Substitutions in an antibody Fv against a bacterial cupin domain-containing protein

Target sequence: MGSLHRFTGEKGDFEWEDVEAEAYDSPGVRAVSVRWLIGPQEGAGHFAMRYFEIEPGGETPLDSHEHDHGVMVLRGKGRVLVGDDSVDVSFGDMIYVSPREEHRFKCLGQEPFGFLCVIPSKRDTHE

Starting Fv, numbered sequentially along each chain: VH: EVQLVESGGGLVQPGGSLRLSCAASGFKYRYSAFHWVRQAPGKGLEWVAATDLFGTDTTYADSVKGRFTISADTSKNTAYLQMNSLRAEDTAVYYCARGGIDFDSPLDYWGQGTLVTVSS VL: DIQMTQSPSSLSASVGDRVTITCRASQSILSNLAWYQQKPGKAPKLLIYSATSLQSGVPSRFSGSRSGTDFTLTISSLQPEDFATYYCQQYYSGYTFGQGTKVEIK

Predicted complex (target, then binder):
Amino acid sequence: MGSLHRFTGEKGDFEWEDVEAEAYDSPGVRAVSVRWLIGPQEGAGHFAMRYFEIEPGGETPLDSHEHDHGVMVLRGKGRVLVGDDSVDVSFGDMIYVSPREEHRFKCLGQEPFGFLCVIPSKRDTHE
Amino acid sequence: EVQLVESGGGLVQPGGSLRLSCAASGFKYRYSAFHWVRQAPGKGLEWVAATDLFGTDTTYADSVKGRFTISADTSKNTAYLQMNSLRAEDTAVYYCARGGIDFDSPLDYWGQGTLVTVSS
Amino acid sequence: DIQMTQSPSSLSASVGDRVTITCRASQSILSNLAWYQQKPGKAPKLLIYSATSLQSGVPSRFSGSRSGTDFTLTISSLQPEDFATYYCQQYYSGYTFGQGTKVEIK
């Protein structure tokens, strides 16, 4: 019914049992990996939780989506553009990206910028 | 290297069916979507359909709804476009393209296209 | 549906010319706009994404700009390999292409 992914990593090396790091390969993305901690594979129908890491010099493109994002910083430091605001963030900071709000995430410094991202699942009916 | 290779085009009579394939390599589909974009001879580009890797999020242009079905097979890294009830206006080169899983990203890789001709 | 009105439909230019192509969205699409280049007999190639961002491997003579719902692709100094058809495309809600702009040798 439910699922458990035990944390099997260490400080500075985030790993979960049965969750693989995958290159986040999308237009404009540079040096980003993702782990889908909770999503379709676990049978989640309403939301997904993903752990992203952006390597030094890496970034996401300027994006906008119909869905919102809840973000919690777990590692490193980053510069986050949300709407017109650009702020530097670090461990423990919480960022809410509202629907259609333009956003961009950049790694600062020499440590990977790691954050948990929660999004709604897509549940739209398709023909 | 990211590659998309279409196949399955050909000559078909009105009312007929064809199935197009798009074989992909060099990227993981979990964070990508397959798109079909067509171009009638001498005309511009027209988006047709998209699917994610899991087939749980599919979308179609109004001009093809009810006649075309897009799908994907993760074990083969291949997307398909089943085209039924074909009409003359469906004559086009059909391109496969890669976009982001949320269907709100640009199309950064394109196949070479496969020609579909619908003629009596 | 979001309509993308592209102009001009065609233009003639010489090597070295500055070329501009415009695209207008029928409603706000934020920066969710791409530009593609297509040469005869070939697939489209992504040039610009997010309205102003240059795709990797694309020459710096290409640039994009946005003012509200008006978008512009600029080629600062036209080269022989730039004679092609150019398309804008919104990806804010669904996918809609402009009708294309053919850039021809004068």

All structures and changes in binding described here are predictions, not measurements.

1. The first mutant combines VH D102S and VL S31R. VH Asp102, in CDR-H3, hydrogen-bonds to target His67 and, through its backbone, to Lys122. VL Ser31 hydrogen-bonds to target Glu102. Predicted binding falls sharply, and the starting design remains the parent. The mutant cannot be placed reliably on the target, so either the lost carboxylate or the bulky arginine could be responsible.

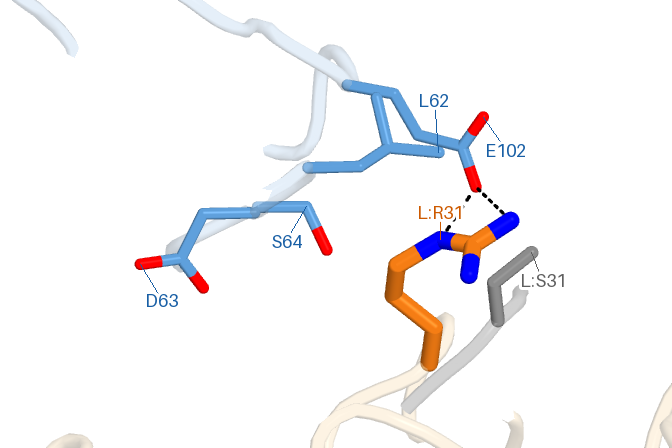
VL S31R near target Leu62, Asp63, Ser64 and Glu102, with the old side chain gray, the new one orange and target residues blue. The close-ups each come from a single predicted structure, whose polar contacts are dashed; a bond that most other predictions lack is treated as absent in the text.

2. VH S32Y replaces a CDR-H1 serine that only grazes target Asp25. Grafting it onto the parent is predicted to improve its grip, and this mutant becomes the parent. Tyr32 packs against target Tyr24 and Asp25 and hydrogen-bonds to the Asp25 backbone. The pose shifts: VH Ile101 gains target Tyr24 and Phe52, while VH Arg30 and Arg98 lose their salt bridges. The added packing probably outweighs those losses.

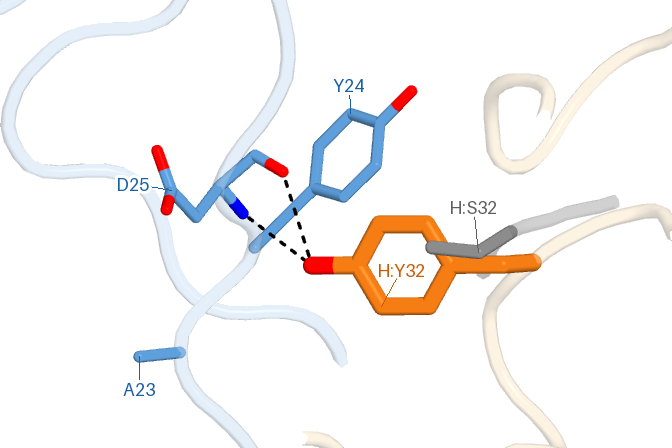
VH S32Y beside target Ala23, Tyr24 and Asp25.

3. VH L53G comes with VL Y49F. VH Leu53, in CDR-H2, has no lasting target contact, while VL framework residue Tyr49 lies against target Pro27 and Gly28, hydrogen-bonding to the Gly28 backbone. The computed effect is favorable, and both are kept. Phe49 retains the packing without the hydrogen bond, and Gly53 stays clear of the target. The contacts do not explain the gain.

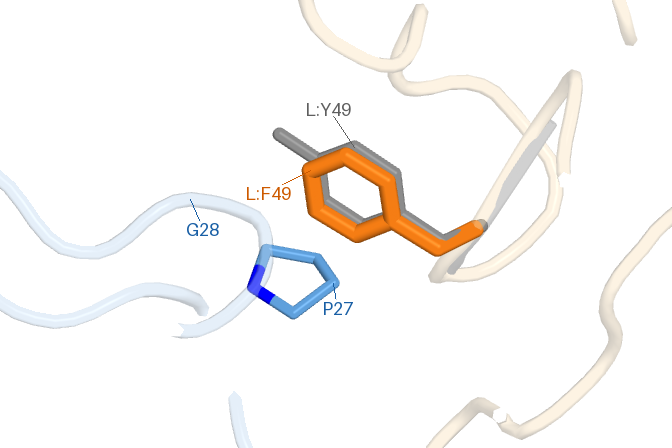
VL Y49F beside target Pro27 and Gly28.

4. VH R98H and VL F49R alter an arginine bonded to the backbone of target Asp25 and the ring resting on target Pro27 and Gly28. Predicted binding goes down steeply, and the parent stays. No dependable pose emerges. Histidine may be too short to reach Asp25, or arginine may be a poor partner for the nonpolar proline.

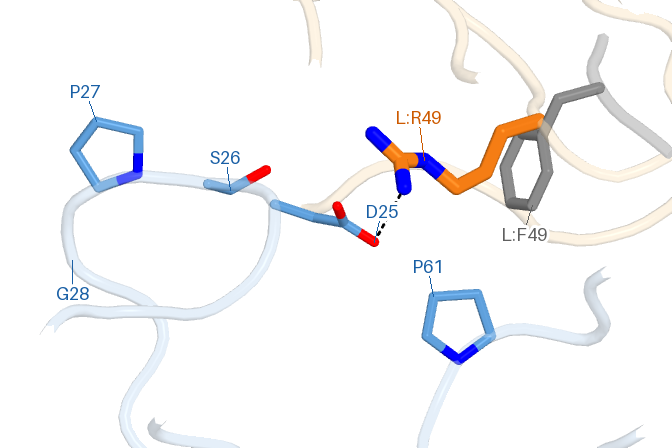
VL F49R near target Asp25, Ser26, Pro27, Gly28 and Pro61.

5. VL F49Y alone returns a hydroxyl to the ring on target Pro27 and Gly28. Essentially no change in binding is predicted, so Phe49 stays. The hydrogen bond to Gly28 reappears but seems to add little. This suggests that the gain in mutant 3 comes from VH L53G, perhaps through loop conformation.

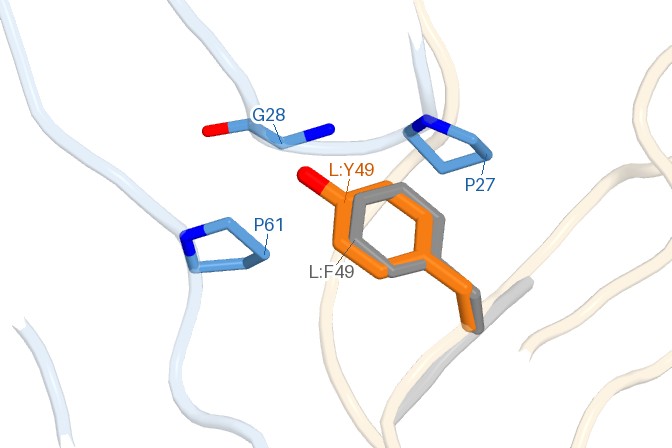
VL F49Y beside target Pro27, Gly28 and Pro61.

6. VH Y31L is paired with VH F54W. Tyr31 packs on target Glu22, Val34 and Trp36 and hydrogen-bonds to the Glu20 backbone; Phe54 touches target Trp36, Pro40 and Gln41. Together they tighten the modelled grip and form the new parent. Leu31 keeps Glu22 and Val34, Trp54 keeps its predecessor's partners, and VH Ile101 now reaches Val34. A smaller residue at 31 and a broader ring at 54 may fit this largely hydrophobic surface better, though neither is tested alone.

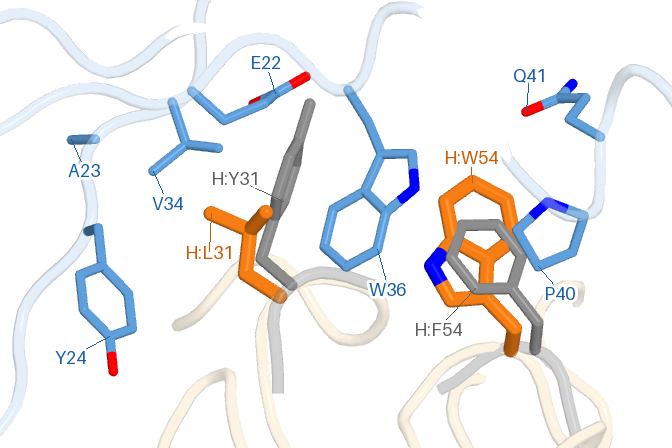
VH Y31L and F54W near target Glu22, Tyr24, Val34, Trp36, Pro40 and Gln41.

7. VH R30F and VH L107F replace an arginine hydrogen-bonded to target Gln41 and a CDR-H3 leucine with no persistent target contact. The predicted effect is favorable, and both carry forward. Phe30 and VH Leu31 now pack on target Trp36, VH Asp102 gains a salt bridge to target Arg123, and VL Ser93 bonds to target His126. Phe107 stays off the target. The benefit could come from the extra packing or from an indirect adjustment of the loops.

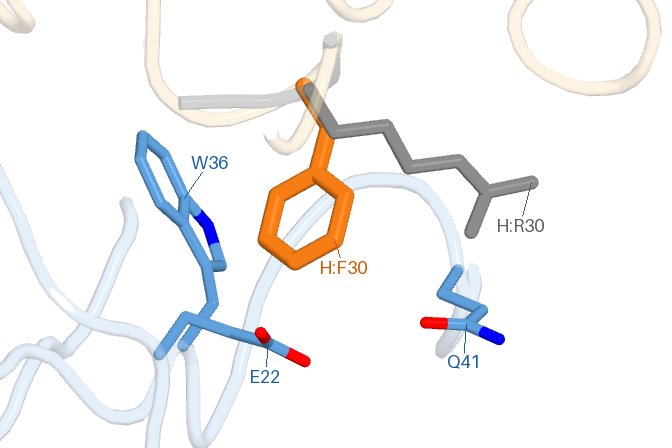
VH R30F near target Glu22, Trp36 and Gln41.

8. VH F30S and VH L31I change neighbors that both touch target Trp36, with Leu31 also covering Glu22 and Val34. Computed binding stays about level, and the parent is retained. Ser30 makes no sustained contact, Ile31 packs on target Tyr24 and Val34, and the new bonds to target Arg123 and His126 disappear. Those bonds and the Phe30 ring are apparently dispensable here.

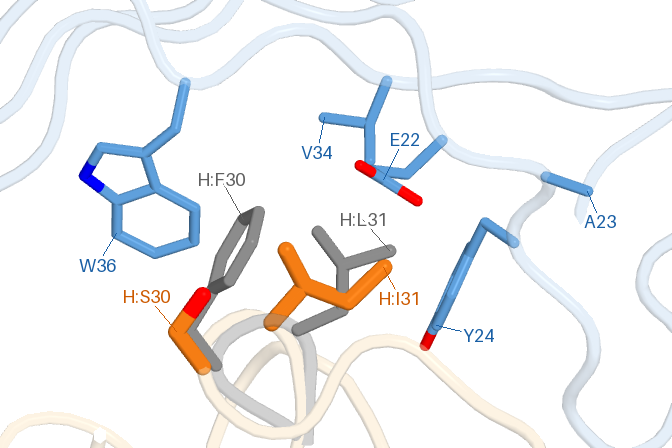
VH L31I and F30S near target Glu22, Tyr24, Val34 and Trp36.

9. VH L31I now appears alone, replacing the leucine on target Glu22, Val34 and Trp36. The predicted change in binding is negligible, so Leu31 stays. Isoleucine trades Glu22 for Tyr24 and keeps the other partners, suggesting that either aliphatic shape suits this patch.

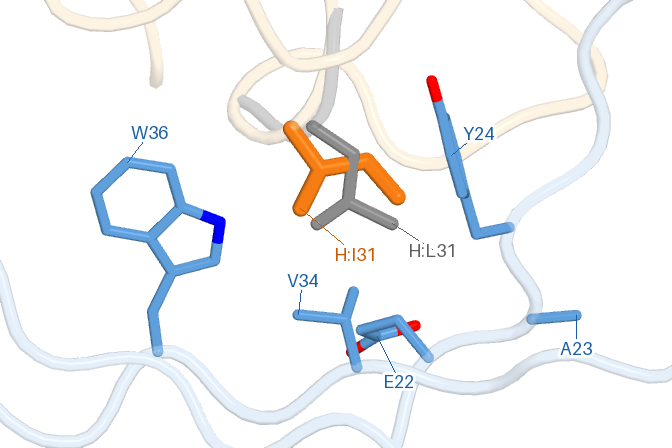
VH L31I among target Glu22, Ala23, Tyr24, Val34 and Trp36.

10. VH D57Y and VH D104N each remove a negative charge. Asp57, in CDR-H2, packs on target Lys122 and holds Arg123 by a salt bridge and a bond to its backbone. Asp104 packs on target His65 and bonds to the Glu66 backbone. The pair is predicted to loosen the parent's grip and is dropped. Tyr57 keeps only Lys122, Asn104 preserves the old contacts, and VH Ile101 loses target Tyr24 and Val34. The broken salt bridge is a plausible cause, but the charge at 104 may also matter.

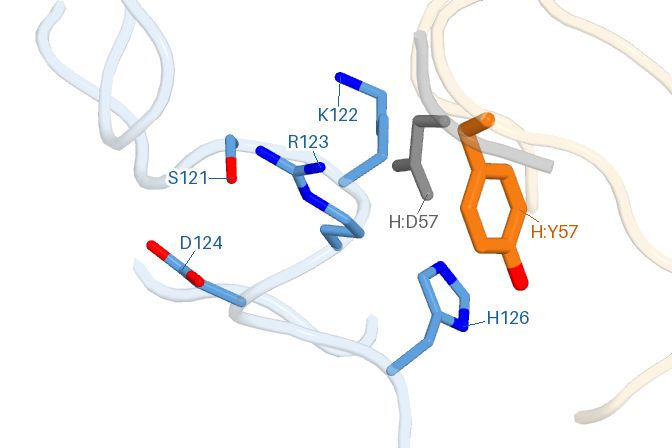
VH D57Y near target Ser121, Lys122, Arg123, Asp124 and His126.

11. VH F30L accompanies VH I101V. Phe30 touches target Trp36, while Ile101 packs on target Tyr24, Val34, Trp36 and Phe52 and bonds through its backbone to Tyr24 and Arg123. The modelled effect is unfavorable, and the parent stands. Val101 keeps the backbone bonds but loses Val34 and Phe52, and VH positions 30, 31 and 54 all lose Trp36. Since mutant 8 tolerates serine at 30, the shorter valine is the likelier cause.

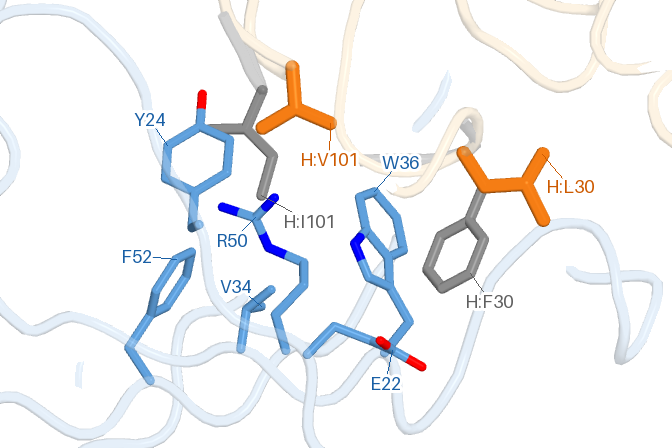
VH I101V and F30L near target Glu22, Tyr24, Val34, Trp36, Arg50 and Phe52.

12. VH F103G and VL N32G remove side chains. VH Phe103 bonds through its backbone to target His65, and VL Asn32 bonds to the backbone of target Ser64. Predicted binding stays put, as does the parent. Gly103 only brushes His65 and Gly32 loses contact, but VH Asp104 trades its bond to target Glu66 for one to His65. Neither removed side chain appears essential.

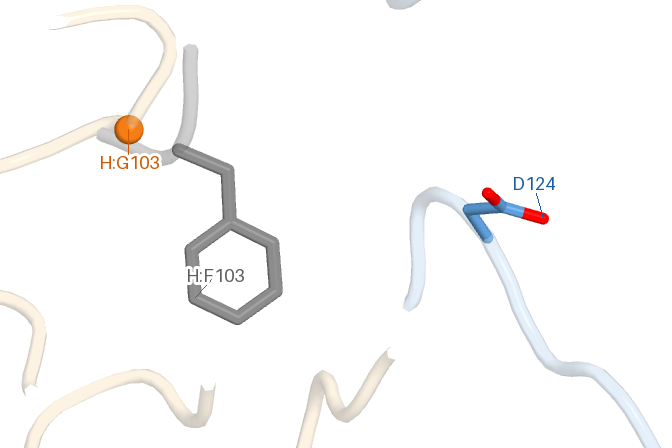
VH F103G near target Asp124.

13. VH L31Q and VH D104N alter the leucine on target Glu22, Val34 and Trp36 and the aspartate against target His65 and Glu66. The prediction is a decrease in binding, so neither is kept. Gln31 hydrogen-bonds to Trp36 but leaves Val34, VH Phe30 loses Trp36, and VH Ile101 loses target Phe52. A polar amide may disturb this hydrophobic cluster. Asn104 again keeps its contacts, yet its presence in mutant 10 too makes it a suspect.

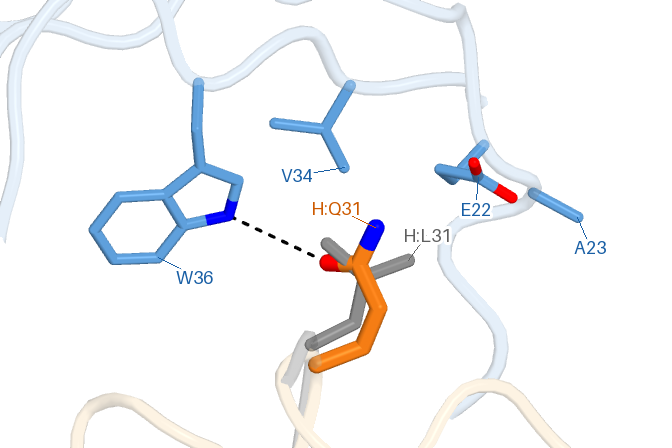
VH L31Q near target Glu22, Ala23, Val34 and Trp36.

14. VH G100N and VH D104E enlarge a glycine that skims target Tyr24 and Ser26 and the aspartate at target His65 and Glu66. Grafting them on weakens the predicted grip, and the parent is kept. Asn100 hydrogen-bonds to Tyr24, but VH Tyr32 loses its packing there and VH Ile101 its backbone bond. Glu104 gains a salt bridge to target Lys122 while approaching the negative Glu66. Crowding, repulsion or both may outweigh the new bonds.

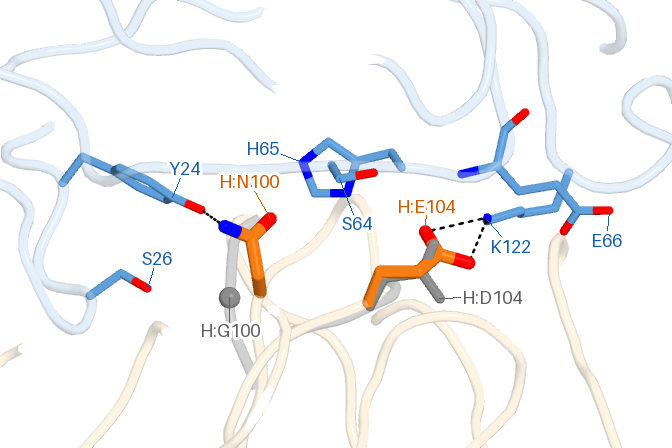
VH D104E and G100N near target Tyr24, Ser26, His65, Glu66 and Lys122.

The best design is mutant 7, carrying VH R30F, Y31L, S32Y, L53G, F54W and L107F with VL Y49F. Its interface is modelled with confidence, and it is predicted to bind far better than the starting Fv.

Final sequence: VH: EVQLVESGGGLVQPGGSLRLSCAASGFKYFLYAFHWVRQAPGKGLEWVAATDGWGTDTTYADSVKGRFTISADTSKNTAYLQMNSLRAEDTAVYYCARGGIDFDSPFDYWGQGTLVTVSS VL: DIQMTQSPSSLSASVGDRVTITCRASQSILSNLAWYQQKPGKAPKLLIFSATSLQSGVPSRFSGSRSGTDFTLTISSLQPEDFATYYCQQYYSGYTFGQGTKVEIK

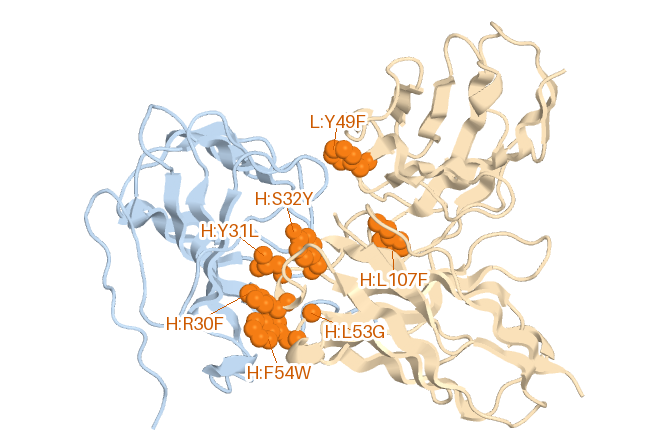
The final complex, with the target pale blue, the Fv pale orange and side chains that differ from the start as orange spheres.

For this target, the predictions favor hydrophobic coverage of its Tyr24, Val34, Trp36 and Phe52: isoleucine at VH 101, leucine or isoleucine at VH 31, tyrosine at VH 32 and tryptophan at VH 54. Target Pro27 takes either phenylalanine or tyrosine at VL 49. The best models keep aspartates at VH 57 and 102 facing target Arg123, aspartate at VH 104 by target His65, and arginine at VH 98 reaching target Asp25. Glycine appears to suit VH 53 and 100, while VH 30, VH 103 and VL 32 seem more forgiving.

On evidence from paired substitutions, the predictions argue against shortening VH Ile101, making VH 31 polar, enlarging VH Gly100, replacing VH Arg98 or those aspartates, and placing arginine at VL 31 or 49. They give little reason to trade close packing for an extra hydrogen bond or salt bridge.